# Tuning a minibinder on the helical face of a DinB-like protein

The surface this binder covers is a mostly helical patch on a DinB-like domain-containing protein from a Gemmatimonadota bacterium. Greasy side chains lie there among glutamates, aspartates and arginines. The binder is a 68-residue miniprotein with three helices.

Target sequence: MADNPFAGLPHRPSHIAEWEDLLVRYELGPRAVRHAVEEVEGDESAAASGSWRVADHLAHLAEREAEAGAWLQALQQGQELKPWAAAEAHRGASRTEPTSDLERYTVHRNRNFARVQRRGVDVWEWESSHALFGAVTAFQLLSYQVRHDGRHLARIREIRRADARPC

Starting binder: MRDDFVSESLVRFFVRRSSFKSPEDFTRRSARFLRFFFGDDFPSGSRSGRSARRFLRLLARARRRFFR

Modelled complex:
């Protein structure tokens, strides 16, 4: 059962390069997503199978980043971590304007990144507990978010390829 | 925004945020970033392909300057 999304993620960086590489990808996630979205000519390929549309991915990215912000604050303060919503719950937050959700994701990411950048390597010591997942570190959270960006980027790029085909 | 501006901006951010130990370290870490930002596979002649190629050219220039 996939009951701890952070299981198997390193608790701390092994060296500074690992931290630097994580932060570059974390900071530039919104640019990567915008670049991927701007290559899609439309939103129609969410298709008959009930697959996620680009708008669904963007809403989910925005909601997850807002949750990550709350977790970063709790981790910094040593407070217990709140529930981590299921991805399907985020589909209900989808908006019809993809740029609106991309903007929300970007605002949340920029705020979260600023919190992390201000503290630098002190962030490596941020840790708290979750009722179900046990101990979680800020490095695990940020690592999860960058991997999560990558998963949704891959899905958006797949939708883009489908949309580029002639009718 | 033009592909040239995006690629130049990305190289600047990557270089300014990283402490490279060697040219090999630079090459390895920039390749990982490239795959993250542009993906692994895209149609020939696509906007992503053009941007990725431009990014690589700018990285080679930055690498030469960094390790001169």
């Amino acid at each position: 059962m996939a009951d701890n999304p952070f299981a198997g993620l390193p608790h701390r960086p092994s060296h500074i390069a690992e931290w630097e590489d994580l932060l570059v990808r974390y900071e530039l996630g919104p640019r990567a997503v915008r670049h991927a979205v701007e290559e899609v000519e439309g939103d129609e390929s969410a298709a008959a199978s009930g697959s996620w549309r680009v708008a669904d991915h963007l809403a989910h990215l925005a909601e997850r980043e807002a949750e990550a912000g709350a977790w970063l604050q709790a981790l910094q303060q040593g407070q217990e971590l709140k529930p981590w919503a299921a991805a399907e719950a985020h589909r209900g937050a989808s908006r019809t304007e993809p740029t609106s959700d991309l903007e929300r994701y970007t605002v949340h990411r920029n705020r979260n990144f600023a919190r992390v950048q201000r503290r630098g390597v002190d962030v490596w010591e941020w840790e708290s507990s979750h009722a179900l997942f046990g101990a979680v570190t800020a490095f695990q959270l940020l690592s999860y978010q960058v991997r999560h960006d990558g998963r949704h980027l891959a899905r958006i790029r797949e939708i883009r390829r489908a949309d580029a085909r002639p009718c | 925004m033009r592909d040239d501006f995006v690629s130049e901006s990305l190289v600047r951010f990557f270089v300014r945020r990283s402490s490279f130990k060697s040219p090999e370290d630079f090459t390895r870490r920039s390749a990982r970033f490239l795959r993250f930002f542009f993906g692994d596979d895209f149609p020939s002649g696509s906007r992503s392909g053009r941007s990725a190629r431009r990014f690589l050219r700018l990285l080679a220039r930055a690498r030469r300057r960094f390790f001169r």

All structures and outcomes here are computed, with no affinity measurements behind them. Each mutant is built on the running best and compared with it, and mutations always refer to the binder.

## 1. F13V and S51A

Phe13, in the binder's first helix, rests against the target's Glu27 and Leu28. Ser51, in the third helix, grazes the target's His35.

The pair is predicted to boost binding and becomes the running best. Val13 keeps the Leu28 contact, while Ala51 still grazes His35. Binder residues Leu10, Arg17 and Ser48 gain contacts with the target's Leu28, Phe113 and His35, respectively. Removing the ring may let the first helix settle closer, though neither mutation is tested alone.

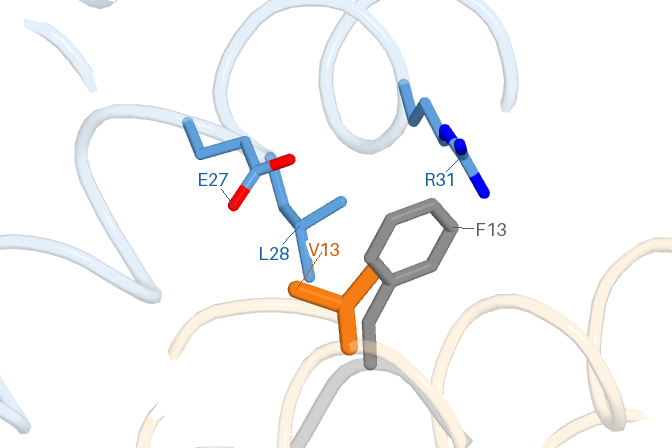
F13V beside the target's Glu27, Leu28 and Arg31, with the old side chain gray, the new one orange and target residues blue. Each close-up shows one of several predicted models, with close polar atoms joined by dashes; the discussion ignores those that don't recur across predictions.

## 2. S30A and D41E

Ser30, in the second helix, has no lasting contact with the target, and the loop residue Asp41 only brushes the target's Arg161.

This mutant is predicted to be neutral and is set aside. Ala30 stays out of contact, and the longer Glu41 still only brushes Arg161.

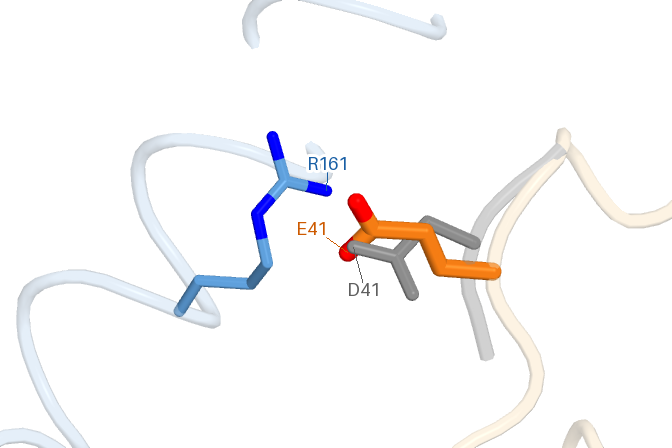
D41E near the target's Arg161.

## 3. S19N, R32K and R47H

Ser19, in the first loop, hydrogen-bonds to the target's Glu20 through backbone and side chain. Arg32 has no steady partner, and third-helix Arg47 skims the target's Glu38 and Glu39.

The result is a far poorer predicted binder. Asn19 preserves the hydrogen bonds, but Lys32 sits near the target's like-charged Arg25, His47 loses touch, and the binder's Ser48 lets go of His35. Charge repulsion and lost contacts could both contribute.

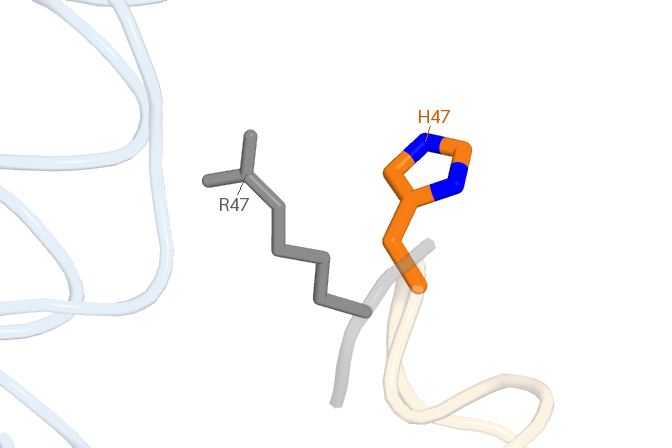
R47H, with the old binder laid onto the new pose and no target residue close enough to draw.

## 4. S19T and R35E

Ser19 is again the partner of the target's Glu20, while second-helix Arg35 makes no stable contact.

Predicted binding is essentially unchanged, so the running best stays. Threonine retains a hydroxyl and the bonding to Glu20. Glu35 only just reaches the target's Arg157, apparently too loosely to matter.

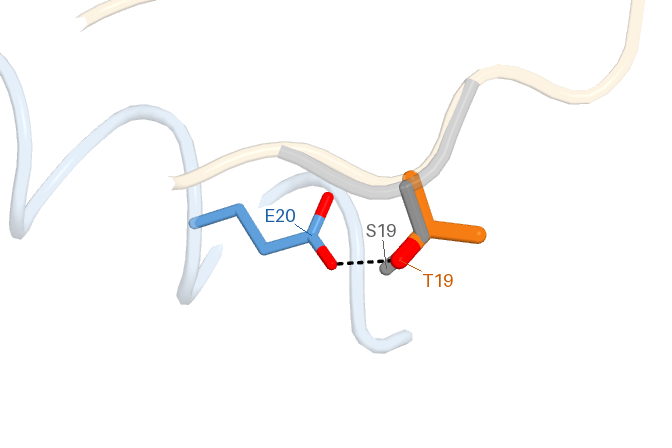
S19T beside the target's Glu20.

## 5. R17E and F36M

First-helix Arg17 lies against the target's Val24 and Phe113 and forms a salt bridge with Glu27. Second-helix Phe36 packs against the target's Arg25, Asp149 and Leu153, its backbone hydrogen-bonding to Arg157.

These mutations are predicted to be strongly deleterious, and the complex can no longer be modelled reliably. Glu17 would face a like charge, and methionine lacks the ring's broad surface. Either could explain the loss.

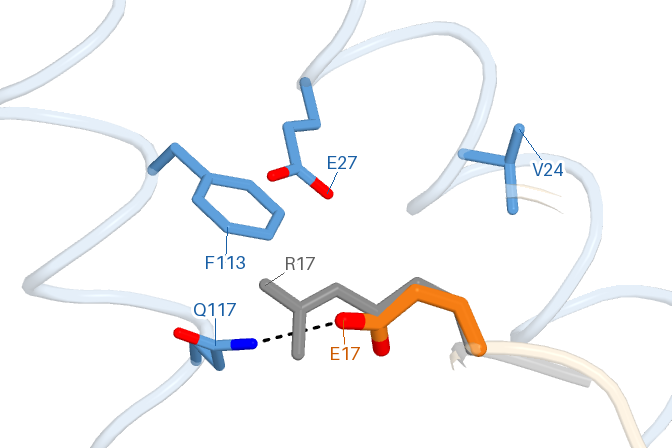
R17E with the target's Val24, Glu27, Phe113 and Gln117.

## 6. V6T, L10V and D41E

In the first helix, Val6 has no steady contact and Leu10 leans on the target's Leu28. Asp41 lightly touches the target's Arg161.

This is a better predicted binder, and all three mutations carry forward. Thr6 skims the target's Arg31, Val10 holds on to Leu28, and the binder's Phe14 now reaches the target's Val24. Glu41 remains peripheral, as in mutant 2, so a snugger first helix is the likelier explanation.

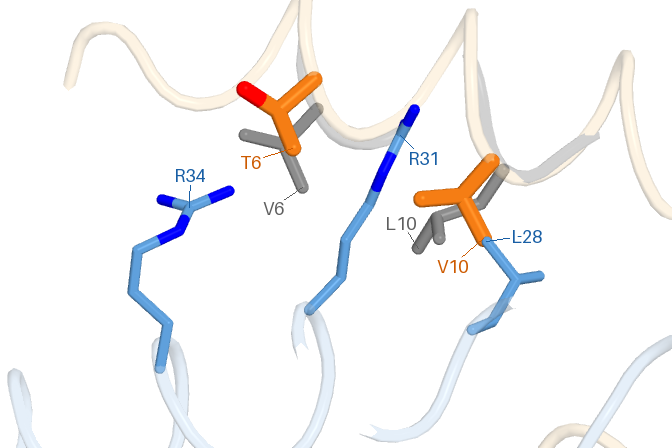
L10V and V6T with the target's Leu28, Arg31 and Arg34.

## 7. F5E and S19T

Phe5, early in the first helix, does not engage the target, whereas Ser19 bonds to the target's Glu20.

The predicted effect is neutral, and neither mutation is kept. Glu5 also stays clear of the interface, and Thr19 reproduces serine's bonds.

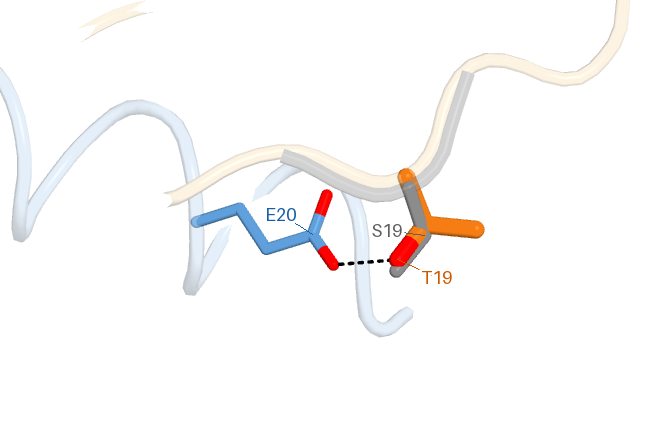
S19T next to the target's Glu20.

## 8. S18L and S19T

Loop residue Ser18 grazes the target's Glu20 and Val24, right beside Ser19's bonds to Glu20.

Predicted binding holds level, leaving the running best in place. Leu18 packs against both target residues and Thr19 keeps its bonds, but the binder's Phe33 loses Val24. One contact may simply replace another.

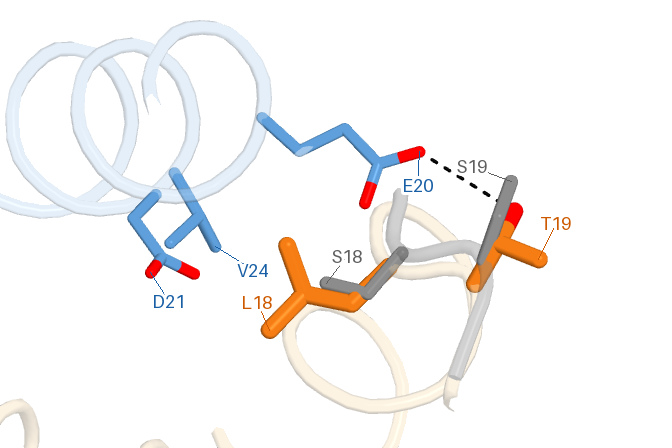
S18L and S19T with the target's Glu20, Asp21 and Val24.

## 9. S19T, T27D and S46T

Of these positions, only Ser19 holds the target, at Glu20. Thr27 in the second helix and Ser46 in the following loop have no steady partners.

Together the mutations are predicted to be neutral and are dropped. Thr19 bonds as before, while Asp27 and Thr46 add no contacts.

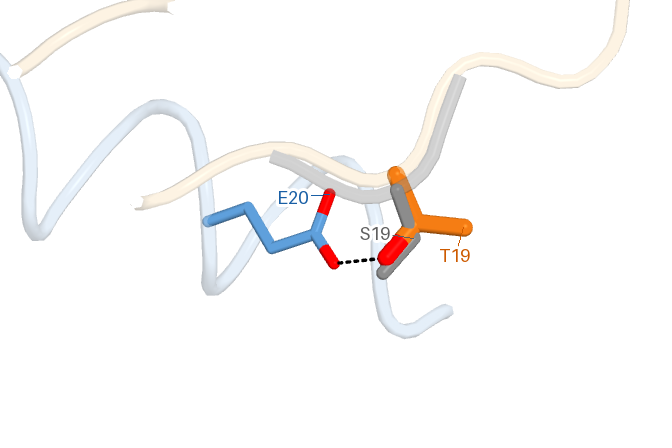
S19T and the target's Glu20.

## 10. G39D and R47Y

The binder's Gly39, just past the second helix, brushes the target's Arg157. Its Arg47 rests on the target's Glu39.

This combination is predicted to diminish binding sharply. Asp39 forms salt bridges with the target's Arg157 and Arg161, and more appear elsewhere. However, Tyr47 loses contact, binder Phe36 leaves the target's Asp149 and Leu153, and binder Phe37 leaves His35. The new charge pairs seem a poor trade for that aromatic packing.

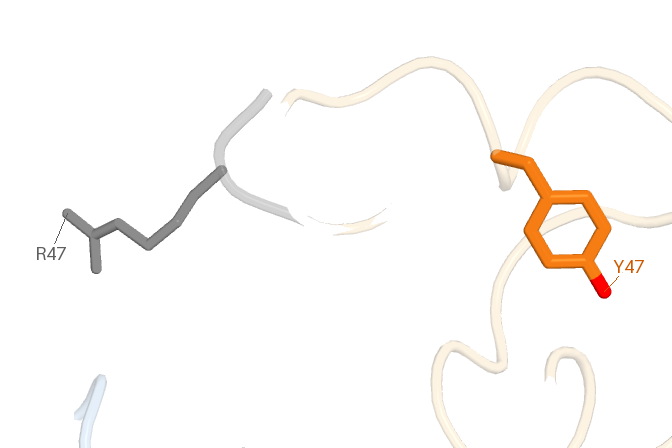
R47Y, with the old binder overlaid on the new pose and no target residue within drawing range.

## 11. S30A

Ser30, which makes no steady target contact, now changes alone.

The mutation is predicted to be neutral and is not retained. Ala30 is equally uninvolved, suggesting that the hydroxyl is dispensable.

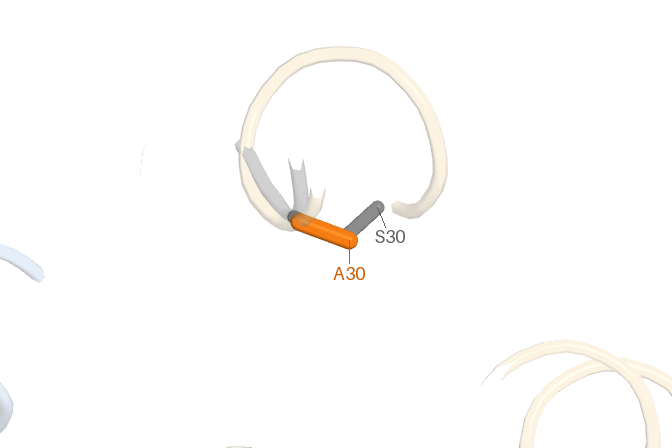
S30A, with no target residue near enough to show.

## 12. G39S and E41N

In the binder's second loop, Gly39 skims the target's Arg157 and Glu41 skims Arg161.

The mutant is a much poorer predicted binder. Ser39 grazes both arginines, Asn41 loses contact, and binder Phe37 trades the target's His35 for Leu28. Both replacements of Gly39 accompany the loss of that His35 contact, so the loop may need glycine's flexibility, although the companion mutations could also be responsible.

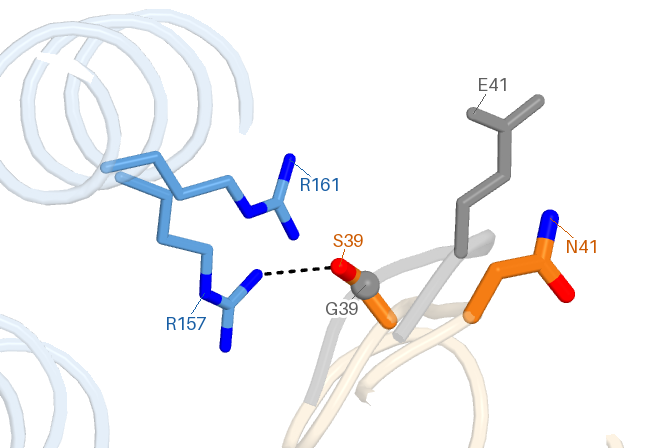
G39S and E41N near the target's Arg157 and Arg161.

## 13. E41D and R47L

Glu41 sits at the fringe of the target's Arg161, and Arg47 lies against the target's Glu39.

Binding is predicted to stay about the same, so the running best stands. Asp41 grazes Arg161, and Leu47 grazes Glu39 and Arg161. Position 47 apparently does not require a positive charge, which cautions against blaming lost charge there for mutants 3 and 10.

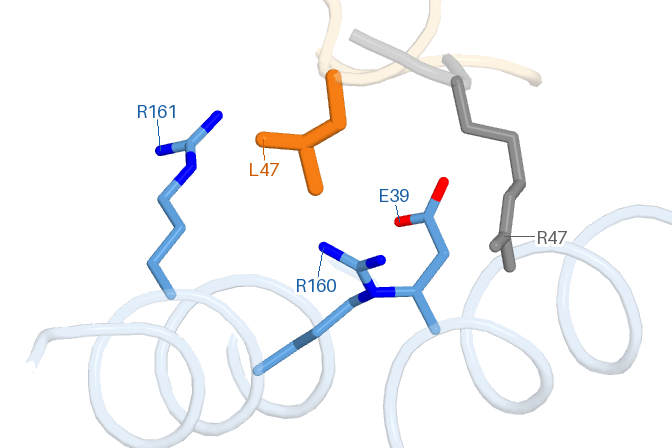
R47L near the target's Glu39, Arg160 and Arg161, with the old binder laid onto the new pose.

## 14. R17K, R29H and A51G

Arg17 contacts the target's Val24, Phe113 and Glu27. Second-helix Arg29 packs against the target's Ala17 and Asp21 and forms salt bridges with Glu20 and Asp21. Ala51 brushes the target's His35.

The trio is predicted to be severely deleterious, leaving no trustworthy binding pose. Lysine lacks arginine's flat, hydrogen-bonding tip, histidine is shorter and mostly uncharged, and glycine can destabilize a helix. Their effects cannot be separated here.

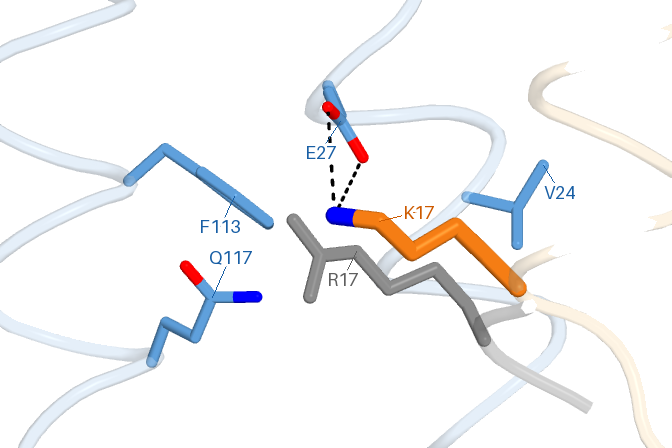
R17K with the target's Val24, Glu27, Phe113 and Gln117.

## 15. S46T

Ser46, just before the third helix, has no stable target partner.

The swap is predicted to be neutral and is left behind. Thr46 brushes the target's Glu39, probably too lightly to help.

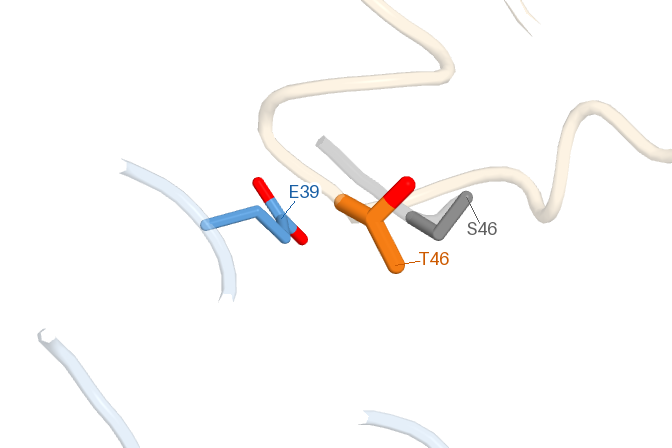
S46T near the target's Glu39.

## 16. V15L

Val15 belongs to the first helix but makes no lasting target contact.

Predicted binding hardly moves, and valine stays. Leu15 finds no partner either, so its extra bulk seems to go unused.

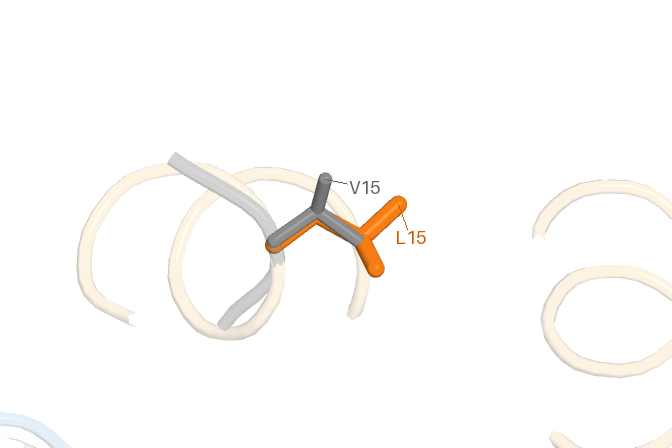
V15L, with no target residue close enough to draw.

## 17. S19T, P43G and A60R

Ser19 bonds to the target's Glu20, while Pro43 in the second loop and Ala60 in the third helix lie off the interface.

These mutations are predicted to diminish binding. Thr19 keeps its bonds and Gly43 and Arg60 touch nothing steadily, yet binder Phe36 loses the target's Leu153. With S19T tolerated in other mutants, an indirect effect is plausible, perhaps a looser loop without proline.

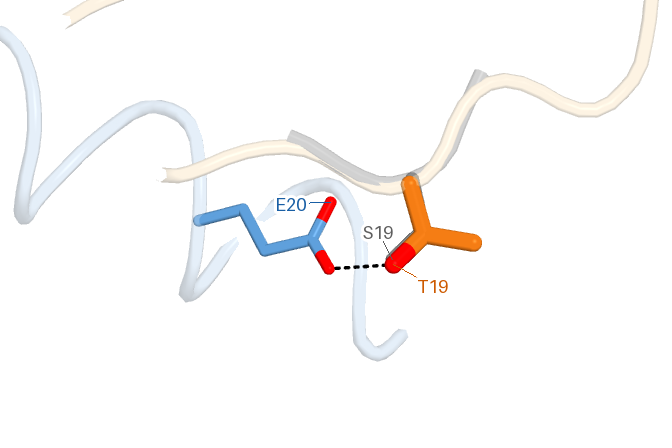
S19T alongside the target's Glu20.

## 18. F33V

Phe33, in the second helix, presses on the target's Val24 and Leu28.

This single mutation is predicted to be beneficial and joins the running best. Val33 only grazes those residues, and binder Phe14 loses Val24. In exchange, the binder's Val13, Arg32 and Phe36 gain packing against the target's Val24, Arg25 and Leu28, respectively. The ring may have been holding its neighbors away from the surface.

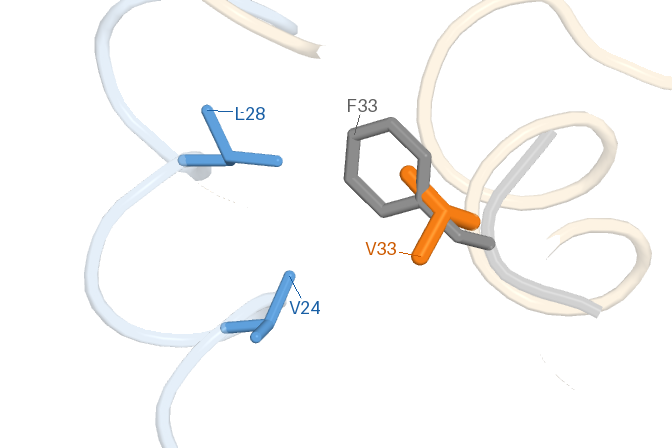
F33V with the target's Val24 and Leu28.

## 19. S18E

Ser18 lightly touches the target's Glu20 and Val24.

The mutation is predicted to be deleterious. Glu18 packs against the target's Glu20, Asp21 and Val24, but brings negative charge close to both acids. Since uncharged leucine was tolerated here, repulsion is a likelier cause than size.

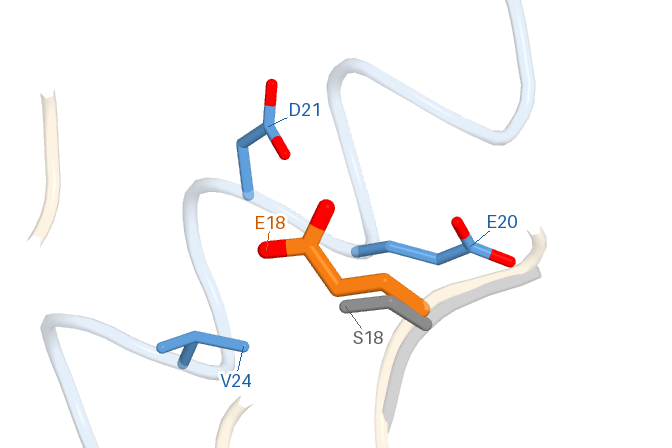
S18E with the target's Glu20, Asp21 and Val24.

## What this target wants from a binder

The overall best is mutant 18, a far better predicted binder than the start, with a confidently modelled interface. It carries V6T, L10V, F13V, F33V, D41E and S51A.

Final binder: MRDDFTSESVVRVFVRRSSFKSPEDFTRRSARVLRFFFGDEFPSGSRSGRAARRFLRLLARARRRFFR

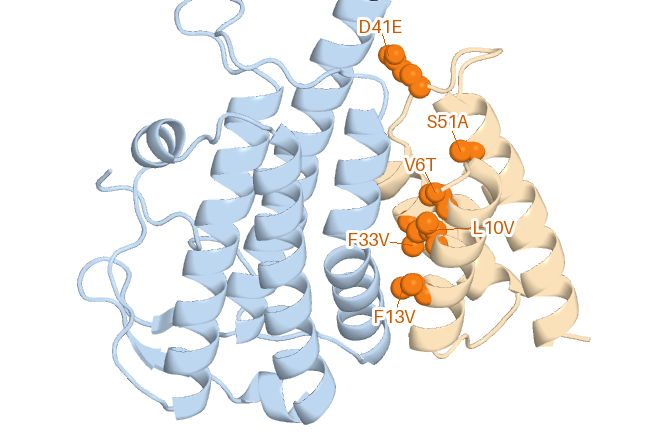
The final complex, with the target pale blue, the binder pale orange and side chains that differ from the start as orange spheres.

The predictions favor compact hydrophobic side chains over the target's Val24 and Leu28. Valines occupy binder positions 10, 13 and 33, though only the last is tested alone. Aromatic rings fit farther along: binder Phe36 spans the target's Arg25, Leu28, Gly29, Asp149 and Leu153, while Phe37 covers Leu28, Arg31, Ala32 and His35. Both backbones bond to the target's Arg157, and binder Phe38 adds packing on His35.

For the target's acids, the models favor keeping binder Arg17 opposite Glu27, supported by Arg16, and Arg29 opposite Glu20 and Asp21. Serine or threonine at binder position 19 bonds to Glu20. Binder Arg47 pairs with the target's Glu38, although leucine appears tolerable.

The predictions argue against an acid at binder position 18, a bulky ring at 33 and, less certainly, replacing Gly39 or Pro43. Extra salt bridges do not appear worth loosening the grip of the binder's Phe36 and Phe37.